The target is a carboxypeptidase regulatory-like domain-containing protein from Burkholderiales.

Target sequence: MKLSAVVQLIDGFSQAPAVGFQPRFLLNQKPFMPLAKPQAFYAFSDLDDGDYRLTALAPQFFAQEVAFRVPLRLPLAAAIVPCYLAPSPLYPYPPGTTLIRGQVLQAGTRLPLAGVSVSASYPNWQEKPKSAATLSSDYGKYDGRYALALGGKLAPDTQVVLSFSKAGYASVEKQLLLQPATTQFVDIEMR

Starting binder sequence: GIANQDLVEQALNKNDIKVTAKEMYNGAKQLRDDYGYDKEITDKFIDALKKLAKKTDKKISIKKMGKILVKIFPKNKKFVLDLLLFMLLLQN

A model of the two together, with the target as the first chain:
């Protein structure tokens, strides 16, 4: 058995190894089972030389693709392929996270609208400009839903500029006052 | 890049995987023979680990093994990191 590649899944919210769930993988678009190791390392052995595309799949995160080449290049510590997973609306945010949630609908039909970029611009508690971004989901019952975490320490009554965009639709902008460690719901329609 | 080394060190520090000195020098031999690591460096580690294996067949944590190896070879910390990572990835 010869090590061909090593991937580590990284939680895009915590920046720690993404543990606590069972991911699925596609290797070159086919189901594949690597050997799971501690701290979200995944070991790939006995692969033919060449280029690979790996997709990591879990409900708690948006699907993420990374590329690697076999054989891996030394040194081994530099050969680890990081796979940063972006939280989906199903991500189990810890208590005390400042969140904006909601659903994006297509105007007229009121059907859920997935793939909408949702971004926030806001000051932190020191008045420094910060931003956050996510997507509306297409996953099952969460179709059109989003969850946007605002990072950093926030003051009471933080002024947030919330923006929604998707190709073929008019952009939407909302201004709102947000309280730290709360969840605020904002539903919108796009035309 | 630099983030990869930090994540590797965090993983090694949070692990309770245990190895014997014999397993460790077999890992160092594989790095030399199959992965092309420098022979002068790897032979020093193999010799030291063989001596340790004659004294004990006890399993110890890779964190504790790393402290032992860094104490013996303070100028080869990068190889210690790679060897410990190799053992973590192939321990099953």
């Amino acid at each position: 058995m010869k090590l061909s590649a090593v991937v580590q899944l990284i939680d895009g919210f915590s920046q720690a190894p993404a543990v606590g769930f069972q991911p699925r993988f596609l290797l070159n678009q086919k189901p594949f089972m690597p050997l799971a190791k501690p701290q979200a390392f995944y070991a790939f052995s006995d692969l033919d030389d060449g280029d690979y595309r790996l997709t990591a799949l879990a409900p708690q995160f948006f699907a993420q693709e990374v590329a690697f080449r076999v054989p891996l290049r030394l040194p081994l510590a530099a050969a680890i392929v990081p796979c940063y997973l972006a939280p989906s609306p199903l991500y189990p945010y810890p208590p005390g996270t400042t969140l904006i949630r909601g659903q994006v609908l297509q105007a007229g039909t009121r059907l859920p609208l997935a793939g909408v970029s949702v971004s926030a611009s806001y000051p932190n508690w020191q008045e420094k400009p910060k931003s956050a971004a996510t997507l509306s989901s297409d996953y099952g019952k969460y179709d059109g839903r989003y969850a946007l975490a605002l990072g950093g320490k926030l003051a009471p009554d933080t002024q947030v500029v919330l923006s929604f965009s998707k190709a073929g639709y008019a952009s939407v902008e909302k201004q709102l006052l947000l309280q730290p460690a709360t969840t605020q719901f904002v539903d919108i329609e796009m035309r | 890049g630099i983030a990869n080394q930090d994540l590797v060190e965090q993983a090694l520090n949070k692990n309770d995987i245990k190895v014997t000195a014999k397993e460790m020098y077999n890992g160092a031999k594989q790095l030399r023979d199959d992965y092309g690591y420098d022979k002068e460096i790897t032979d020093k580690f193999i010799d030291a680990l063989k001596k340790l294996a004659k004294k004990t067949d006890k399993k110890i944590s890779i964190k504790k093994m790393g402290k032992i190896l860094v104490k013996i070879f303070p100028k080869n910390k990068k190889f210690v990191l790679d060897l410990l990572l190799f053992m973590l990835l192939l321990q099953n």

All structures and outcomes below come from a structure prediction model rather than from measurement, and real binding may differ.

The first design puts methionine in place of Asn4, in the binder's first helix, and computed binding goes down. Asn4 only grazes the target's Ile80, and with methionine the binder cannot be placed reliably, so the contacts offer no explanation. The starting sequence remains the template, the best design so far, on which each new design is built.

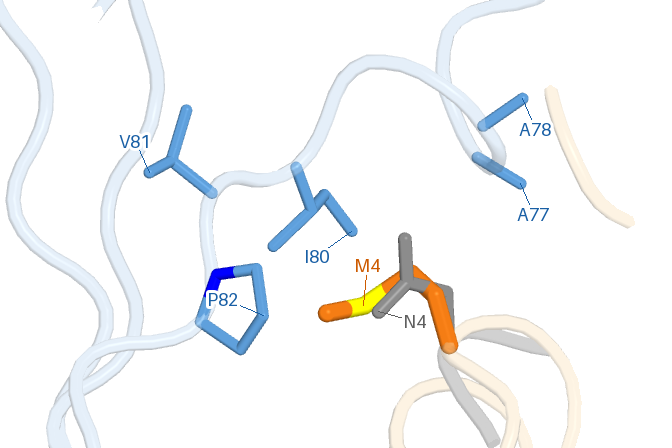
Methionine (orange) in place of the binder's Asn4 (gray), with target residues including Ala78, Ile80 and Pro82 in blue. Each close-up shows one of several predicted models, with close polar atoms joined by dashes; the discussion ignores those that don't recur across predictions.

Tryptophan in place of Asn4 is also disfavored by the calculation, and the template keeps its asparagine. The binding arrangement is again uncertain. Since a flexible hydrophobic chain and a broad aromatic ring both fare worse, this position may prefer something small or polar.

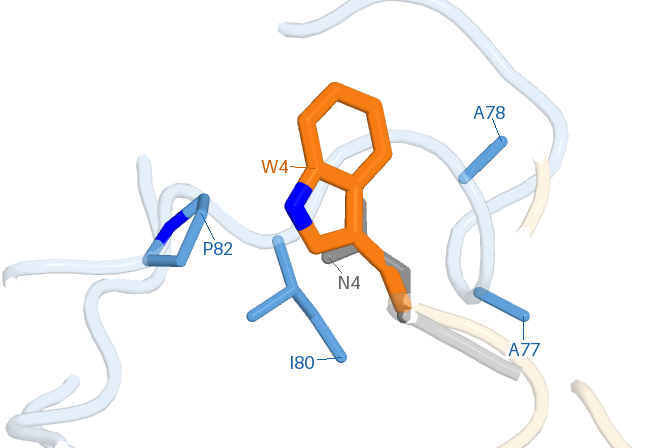
Tryptophan in place of Asn4, near the target's Ala77, Ala78, Ile80 and Pro82.

The next design combines valine in place of Ile17, in a loop, with tryptophan in place of Leu81 and tyrosine in place of Leu89, both in the fifth helix. Computed binding falls sharply, and none is kept. In the template, Ile17 and Leu81 hardly reach the target, whereas Leu89 rests on its strand residues Val6 and Phe41. Larger rings could crowd the interface, but no dependable complex emerges to show which edit is responsible.

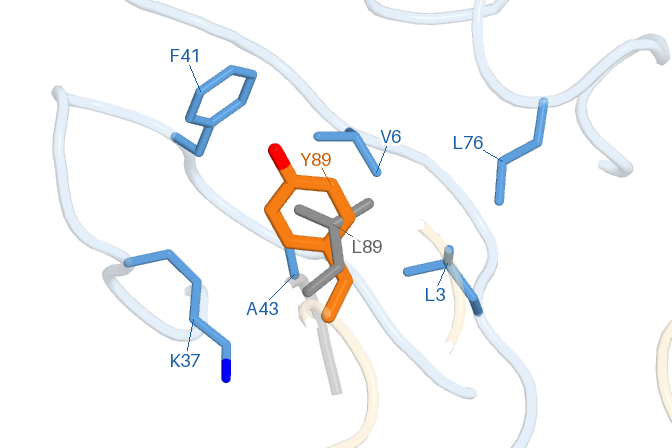
Tyrosine in place of Leu89, with the target's Val6, Lys37 and Phe41.

With valine in place of Leu7, in the first helix, computed binding is essentially unchanged, and the template stands. Leucine lightly brushes the target's Gln8, Ile10 and Gln15, while the shorter valine reaches only Gln8. These marginal contacts seem to contribute little.

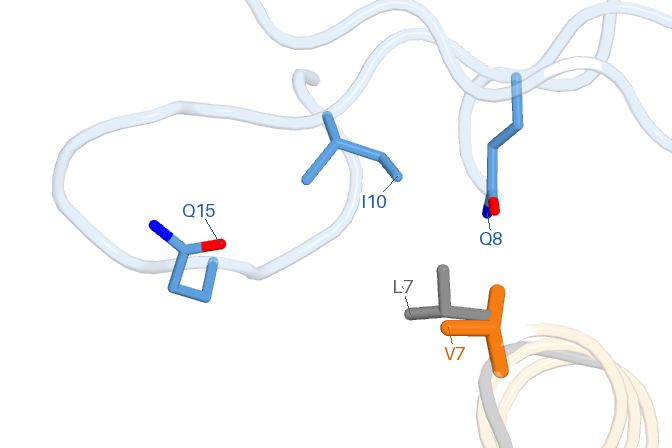
Valine in place of Leu7, beside the target's Gln8, Ile10 and Gln15.

Phenylalanine in place of Tyr35, in the second helix, lowers computed binding and is not retained. The tyrosine lies against the target's Lys2, Leu3 and Leu74 and forms a hydrogen bond to the Leu3 backbone. Phenylalanine lacks the hydroxyl for that bond, and the binder's placement becomes doubtful. An aromatic ring here may need a polar anchor, although other kinds of side chain need not.

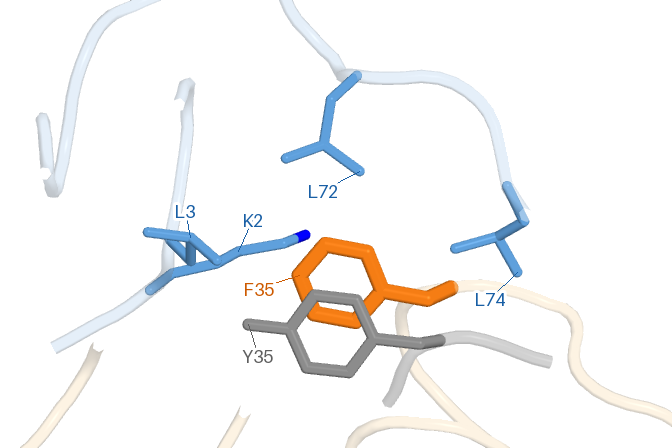
Phenylalanine in place of Tyr35, with the target's Lys2, Leu3, Leu72 and Leu74.

Threonine in place of Asn15, in the loop after the first helix, sends computed binding up by a large margin. Asparagine sits against the target's Pro38, whereas threonine merely skims its Gln39. The new contacts lie elsewhere: binder residues Ile17, Leu81 and Leu85 settle onto the target's Pro38, Ala77 and Phe41, respectively. The edit may therefore let the binder seat its hydrophobic side chains more closely. This design becomes the template.

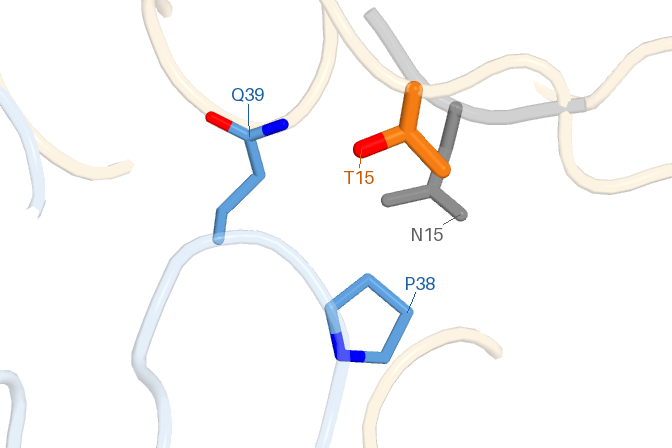
Threonine in place of Asn15, near the target's Pro38 and Gln39.

Glutamate in place of Leu7, proline in place of Leu85 and methionine in place of Gln91 are, together, strongly disfavored, and the template is unchanged. Leu7 now contacts the target's Ile10, the Gln91 backbone bonds to its Lys37, and Leu85 covers its Phe41, Leu76, Ala77 and Ile80. The edited binder finds no convincing position. Proline plausibly distorts the fifth helix, though the other edits may share the blame.

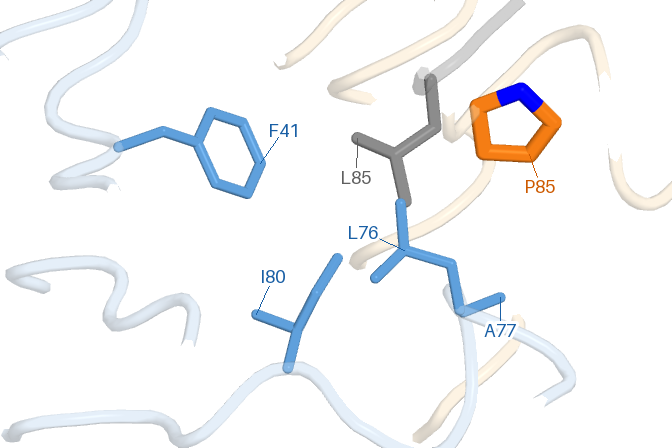
Proline in place of Leu85, facing the target's Phe41, Leu76, Ala77 and Ile80.

When glutamate in place of Leu85 is the only edit, computed binding drops steeply, so leucine stays. The complex is too uncertain to inspect, but the target side chains surrounding the leucine are all nonpolar. Burying a carboxylate among them would strip away its water without supplying a partner for the charge, a likely reason for the loss.

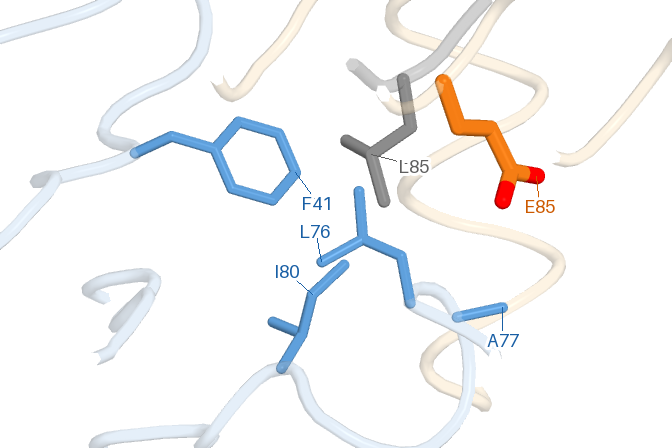
Glutamate in place of Leu85, facing the target's Phe41, Leu76, Ala77 and Ile80.

Another design carries serine in place of Thr15, tyrosine in place of Asp34 and valine in place of Tyr35. The calculation favors it, and it becomes the template. Serine, like threonine, only skims the target's Gln39. Where Asp34 offers a backbone hydrogen bond to the target's Lys2, Tyr34 spreads over its Met1, Lys2 and Leu3, bonds to its Ser45 and pairs backbone to backbone with its Leu3. Val35 still touches that leucine but gives up the old hydroxyl bond, which is evidently dispensable here. Contacts also shift along the first helix, with Leu7 moving from the target's Ile10 to Pro82. No single edit can be credited.

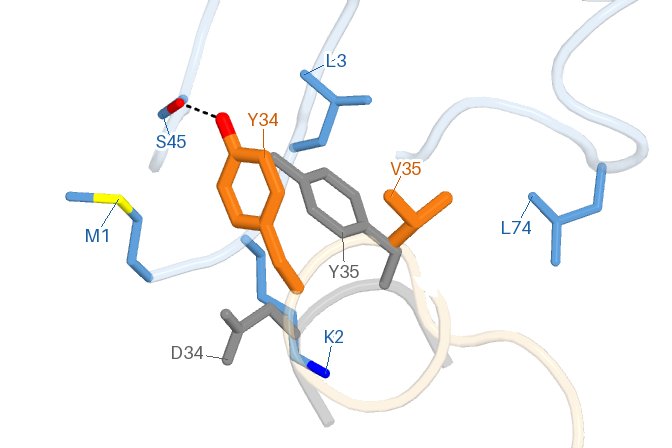
Tyrosine in place of Asp34 and valine in place of Tyr35, with the old binder laid onto the new pose, near the target's Met1, Lys2, Leu3 and Ser45.

With glutamine in place of Asn4, glutamate in place of Lys14 and isoleucine in place of Leu89, computed binding goes far down, and the edits are dropped. Glutamine preserves the hydrogen bonds that Asn4 now makes to the target backbone at Ala78 and Ile80, and position 14, in the first helix, remains peripheral. Isoleucine still meets the target's Val6 and Phe41 but loses the backbone bond to Lys37, while the binder's Leu88 leaves Phe41. Branching close to the backbone may unsettle this end of the fifth helix, although that edit is not isolated.

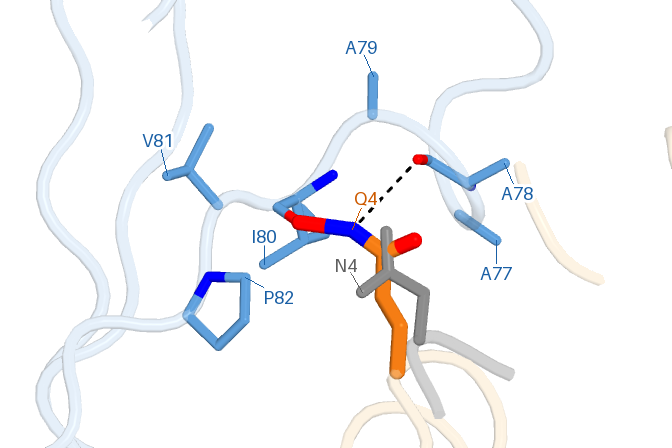
Glutamine in place of Asn4, beside the target segment from Ala77 to Pro82.

Aspartate in place of Asn92, at the binder's C-terminus, leaves computed binding about level and is not carried forward. A glancing contact with the target's Lys37 becomes a salt bridge, and the binder's Leu88 gains contact with the target's Pro38. A charge pair at a chain end may gain little over its interactions with water.

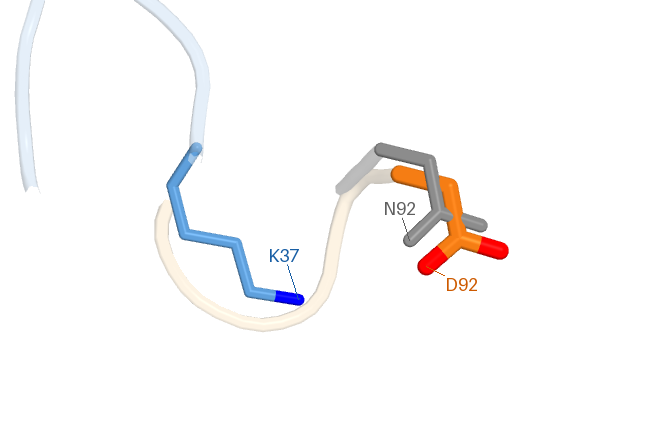
Aspartate in place of Asn92, with the target's Lys37.

Glutamate in place of Ile2, glutamine in place of Asp33 and aspartate in place of Tyr34 together raise computed binding, giving a new template. Positions 2 and 33, in the first and second helices, have no lasting contact with the target before or after. The restored Asp34 loses the tyrosine's side-chain contacts but retains the backbone pairing with the target's Leu3, so that bond does not require the ring. Meanwhile, binder residues Ala11, Val35 and Leu88 gain packing against the target's Gln39, Leu74 and Pro38, respectively. The contacts do not reveal which edit helps.

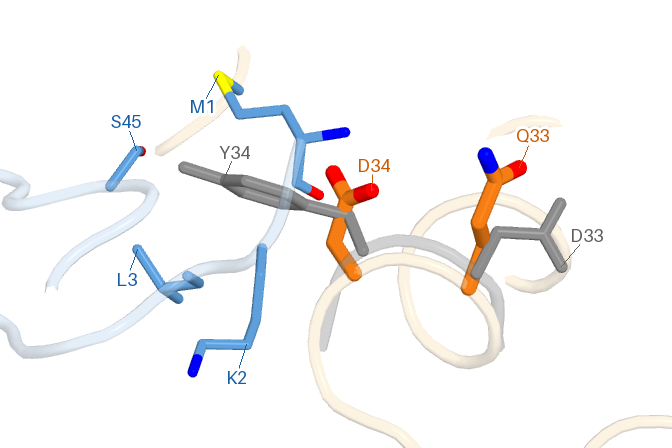
Aspartate in place of Tyr34 and glutamine in place of Asp33, with the target's Met1, Lys2, Leu3 and Ser45.

The following design has methionine in place of Gln5, histidine in place of Tyr37 and alanine in place of Leu89. It is heavily disfavored and is set aside. Gln5, in the first helix, scarcely meets the target, but the loop residue Tyr37 leans on the target's Leu74 and bonds to its Leu76 backbone. Histidine may be too short for that bond, and alanine too small to cover the target's Val6 and Phe41. Without a trustworthy complex, both ideas remain inferences.

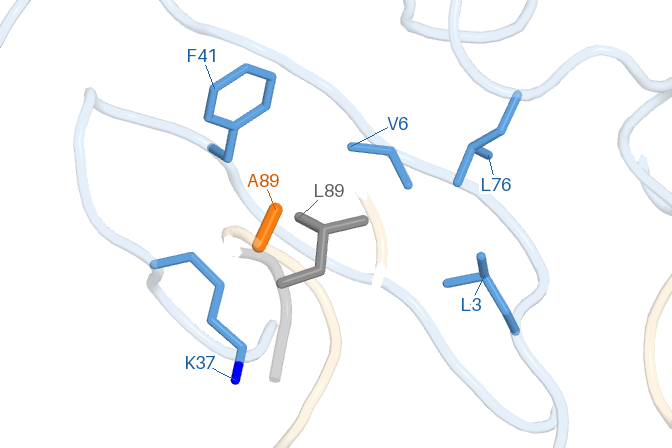
Alanine in place of Leu89, with the target's Val6, Lys37 and Phe41.

Combining histidine in place of Tyr37 with tryptophan in place of Phe86 and methionine in place of Leu89 also brings computed binding down sharply, and the template holds. His37 keeps contact with the target's Leu74 but loses the bond to Leu76. Trp86, in the fifth helix, only brushes the target's Leu76, where phenylalanine sits firmly. Met89 retains the target's Val6 but loses Lys37 and Phe41, and the binder's Val35 and Leu88 lose packing too. Side-chain shape appears to matter here as well as hydrophobicity.

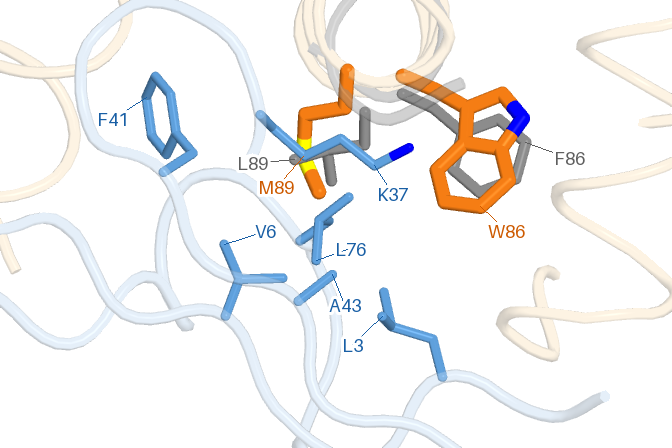
Methionine in place of Leu89 and tryptophan in place of Phe86, near the target's Leu3, Val6, Phe41 and Leu76.

Phenylalanine in place of Leu7, leucine in place of Ala11 and methionine in place of Gln91 give a design that the calculation strongly disfavors, so none is adopted. Phe7 trades the target's Pro82 for Gln8, Ile10 and Pro17, Leu11 keeps alanine's partners, and Met91 disengages. The binder also loses the bonds from Asn4 to the target's Ala78 and from Asp34 to its Leu3. Extra bulk on the first helix may displace these anchors, though the edit at position 91 could also contribute.

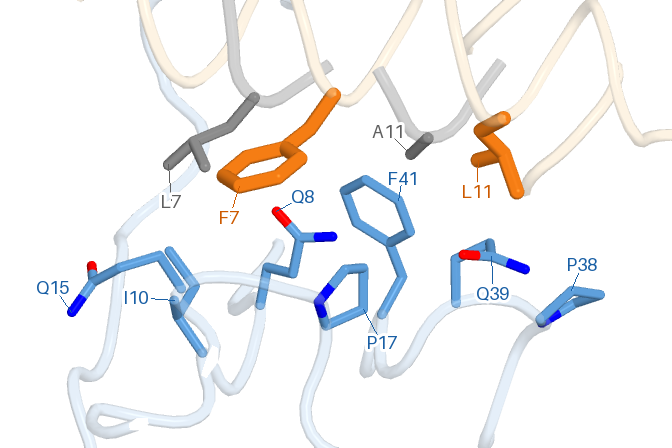
Phenylalanine in place of Leu7 and leucine in place of Ala11, with the target's Gln8, Ile10, Pro17, Gln39 and Phe41.

With isoleucine in place of Gln91, in the binder's tail, computed binding goes down, and glutamine is retained. Both residues contact the target's Pro38, but the backbone hydrogen bond to its Lys37 disappears, perhaps because the branched side chain alters the tail's conformation. Farther away, the binder's Val35 leaves the target's Leu74, while Tyr37 gains packing against the target's Leu76.

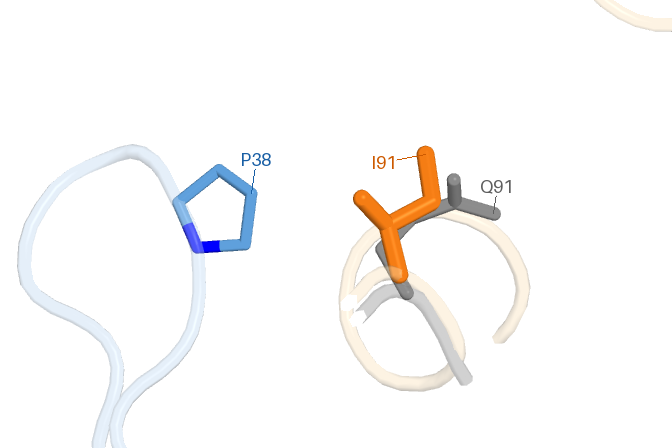
Isoleucine in place of Gln91, beside the target's Pro38.

A further design places valine in place of Asn4, leucine in place of Val8 and tryptophan in place of Leu90. Computed binding falls far below that of the template, and no well-defined complex results. Valine cannot reproduce the side-chain hydrogen bonds of Asn4, and leucine adds bulk where Val8 already meets the target's Ala77. Tryptophan enlarges a fifth-helix position that hardly reaches the target's Lys37. Any of these could be responsible.

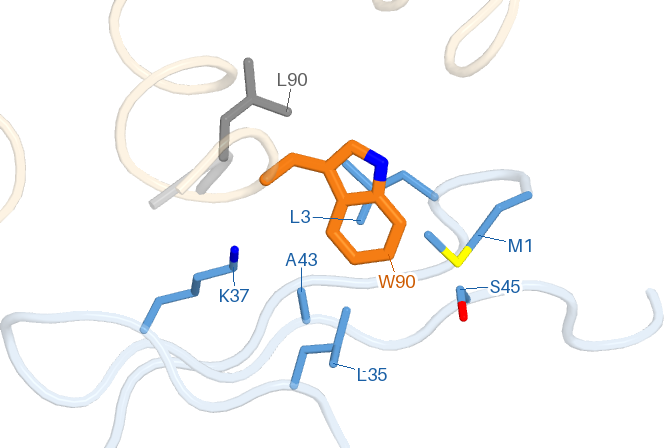
Tryptophan in place of Leu90, with target residues including Leu3, Leu35 and Lys37.

The best design overall is thus the template with glutamate in place of Ile2, serine in place of Asn15, glutamine in place of Asp33 and valine in place of Tyr35. Its computed binding is far above that of the start, and its interface is predicted with confidence.

Its sequence is: GEANQDLVEQALNKSDIKVTAKEMYNGAKQLRQDVGYDKEITDKFIDALKKLAKKTDKKISIKKMGKILVKIFPKNKKFVLDLLLFMLLLQN

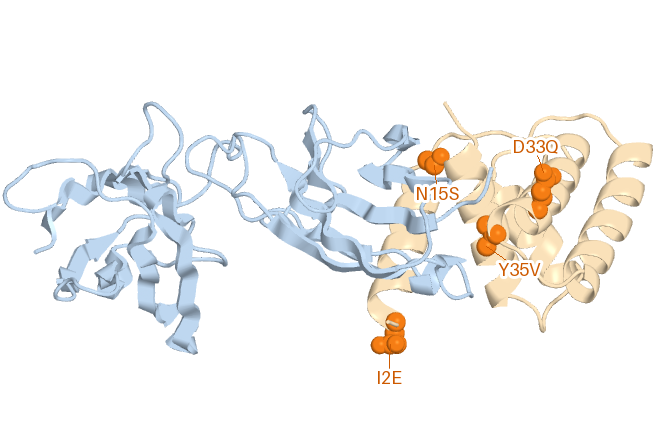
The whole final complex, with the target in pale blue, the binder in pale orange and the side chains that differ from the start as orange spheres.

Against this target, the predictions favor a closely fitted hydrophobic face on the binder's fifth helix. Leu85 covers the target's Phe41, Leu76, Ala77 and Ile80, and Leu89 meets its Val6 and Phe41, supported by the binder's Leu81, Phe86 and Leu88. Around this core, polar side chains hold the target's backbone: Asn4 at Ala78 and Ile80, Tyr37 at Leu76, and Asp82 at Leu76 and Ala77. The binder's own backbone reaches the target's Leu3 from position 34 and its Lys37 from positions 89 and 91. A small hydroxyl-bearing residue is favored at position 15, and compact nonpolar residues serve at 8, 11 and 35.

The predictions most clearly disfavor a negative charge at position 85, large hydrophobic residues at 4, isoleucine at 91 and phenylalanine at 35. Replacing Leu89 or Tyr37, enlarging the first helix's contact residues and putting proline in the fifth helix also appear costly, although that evidence comes from combined edits. An added salt bridge at the tail brings no appreciable computed gain.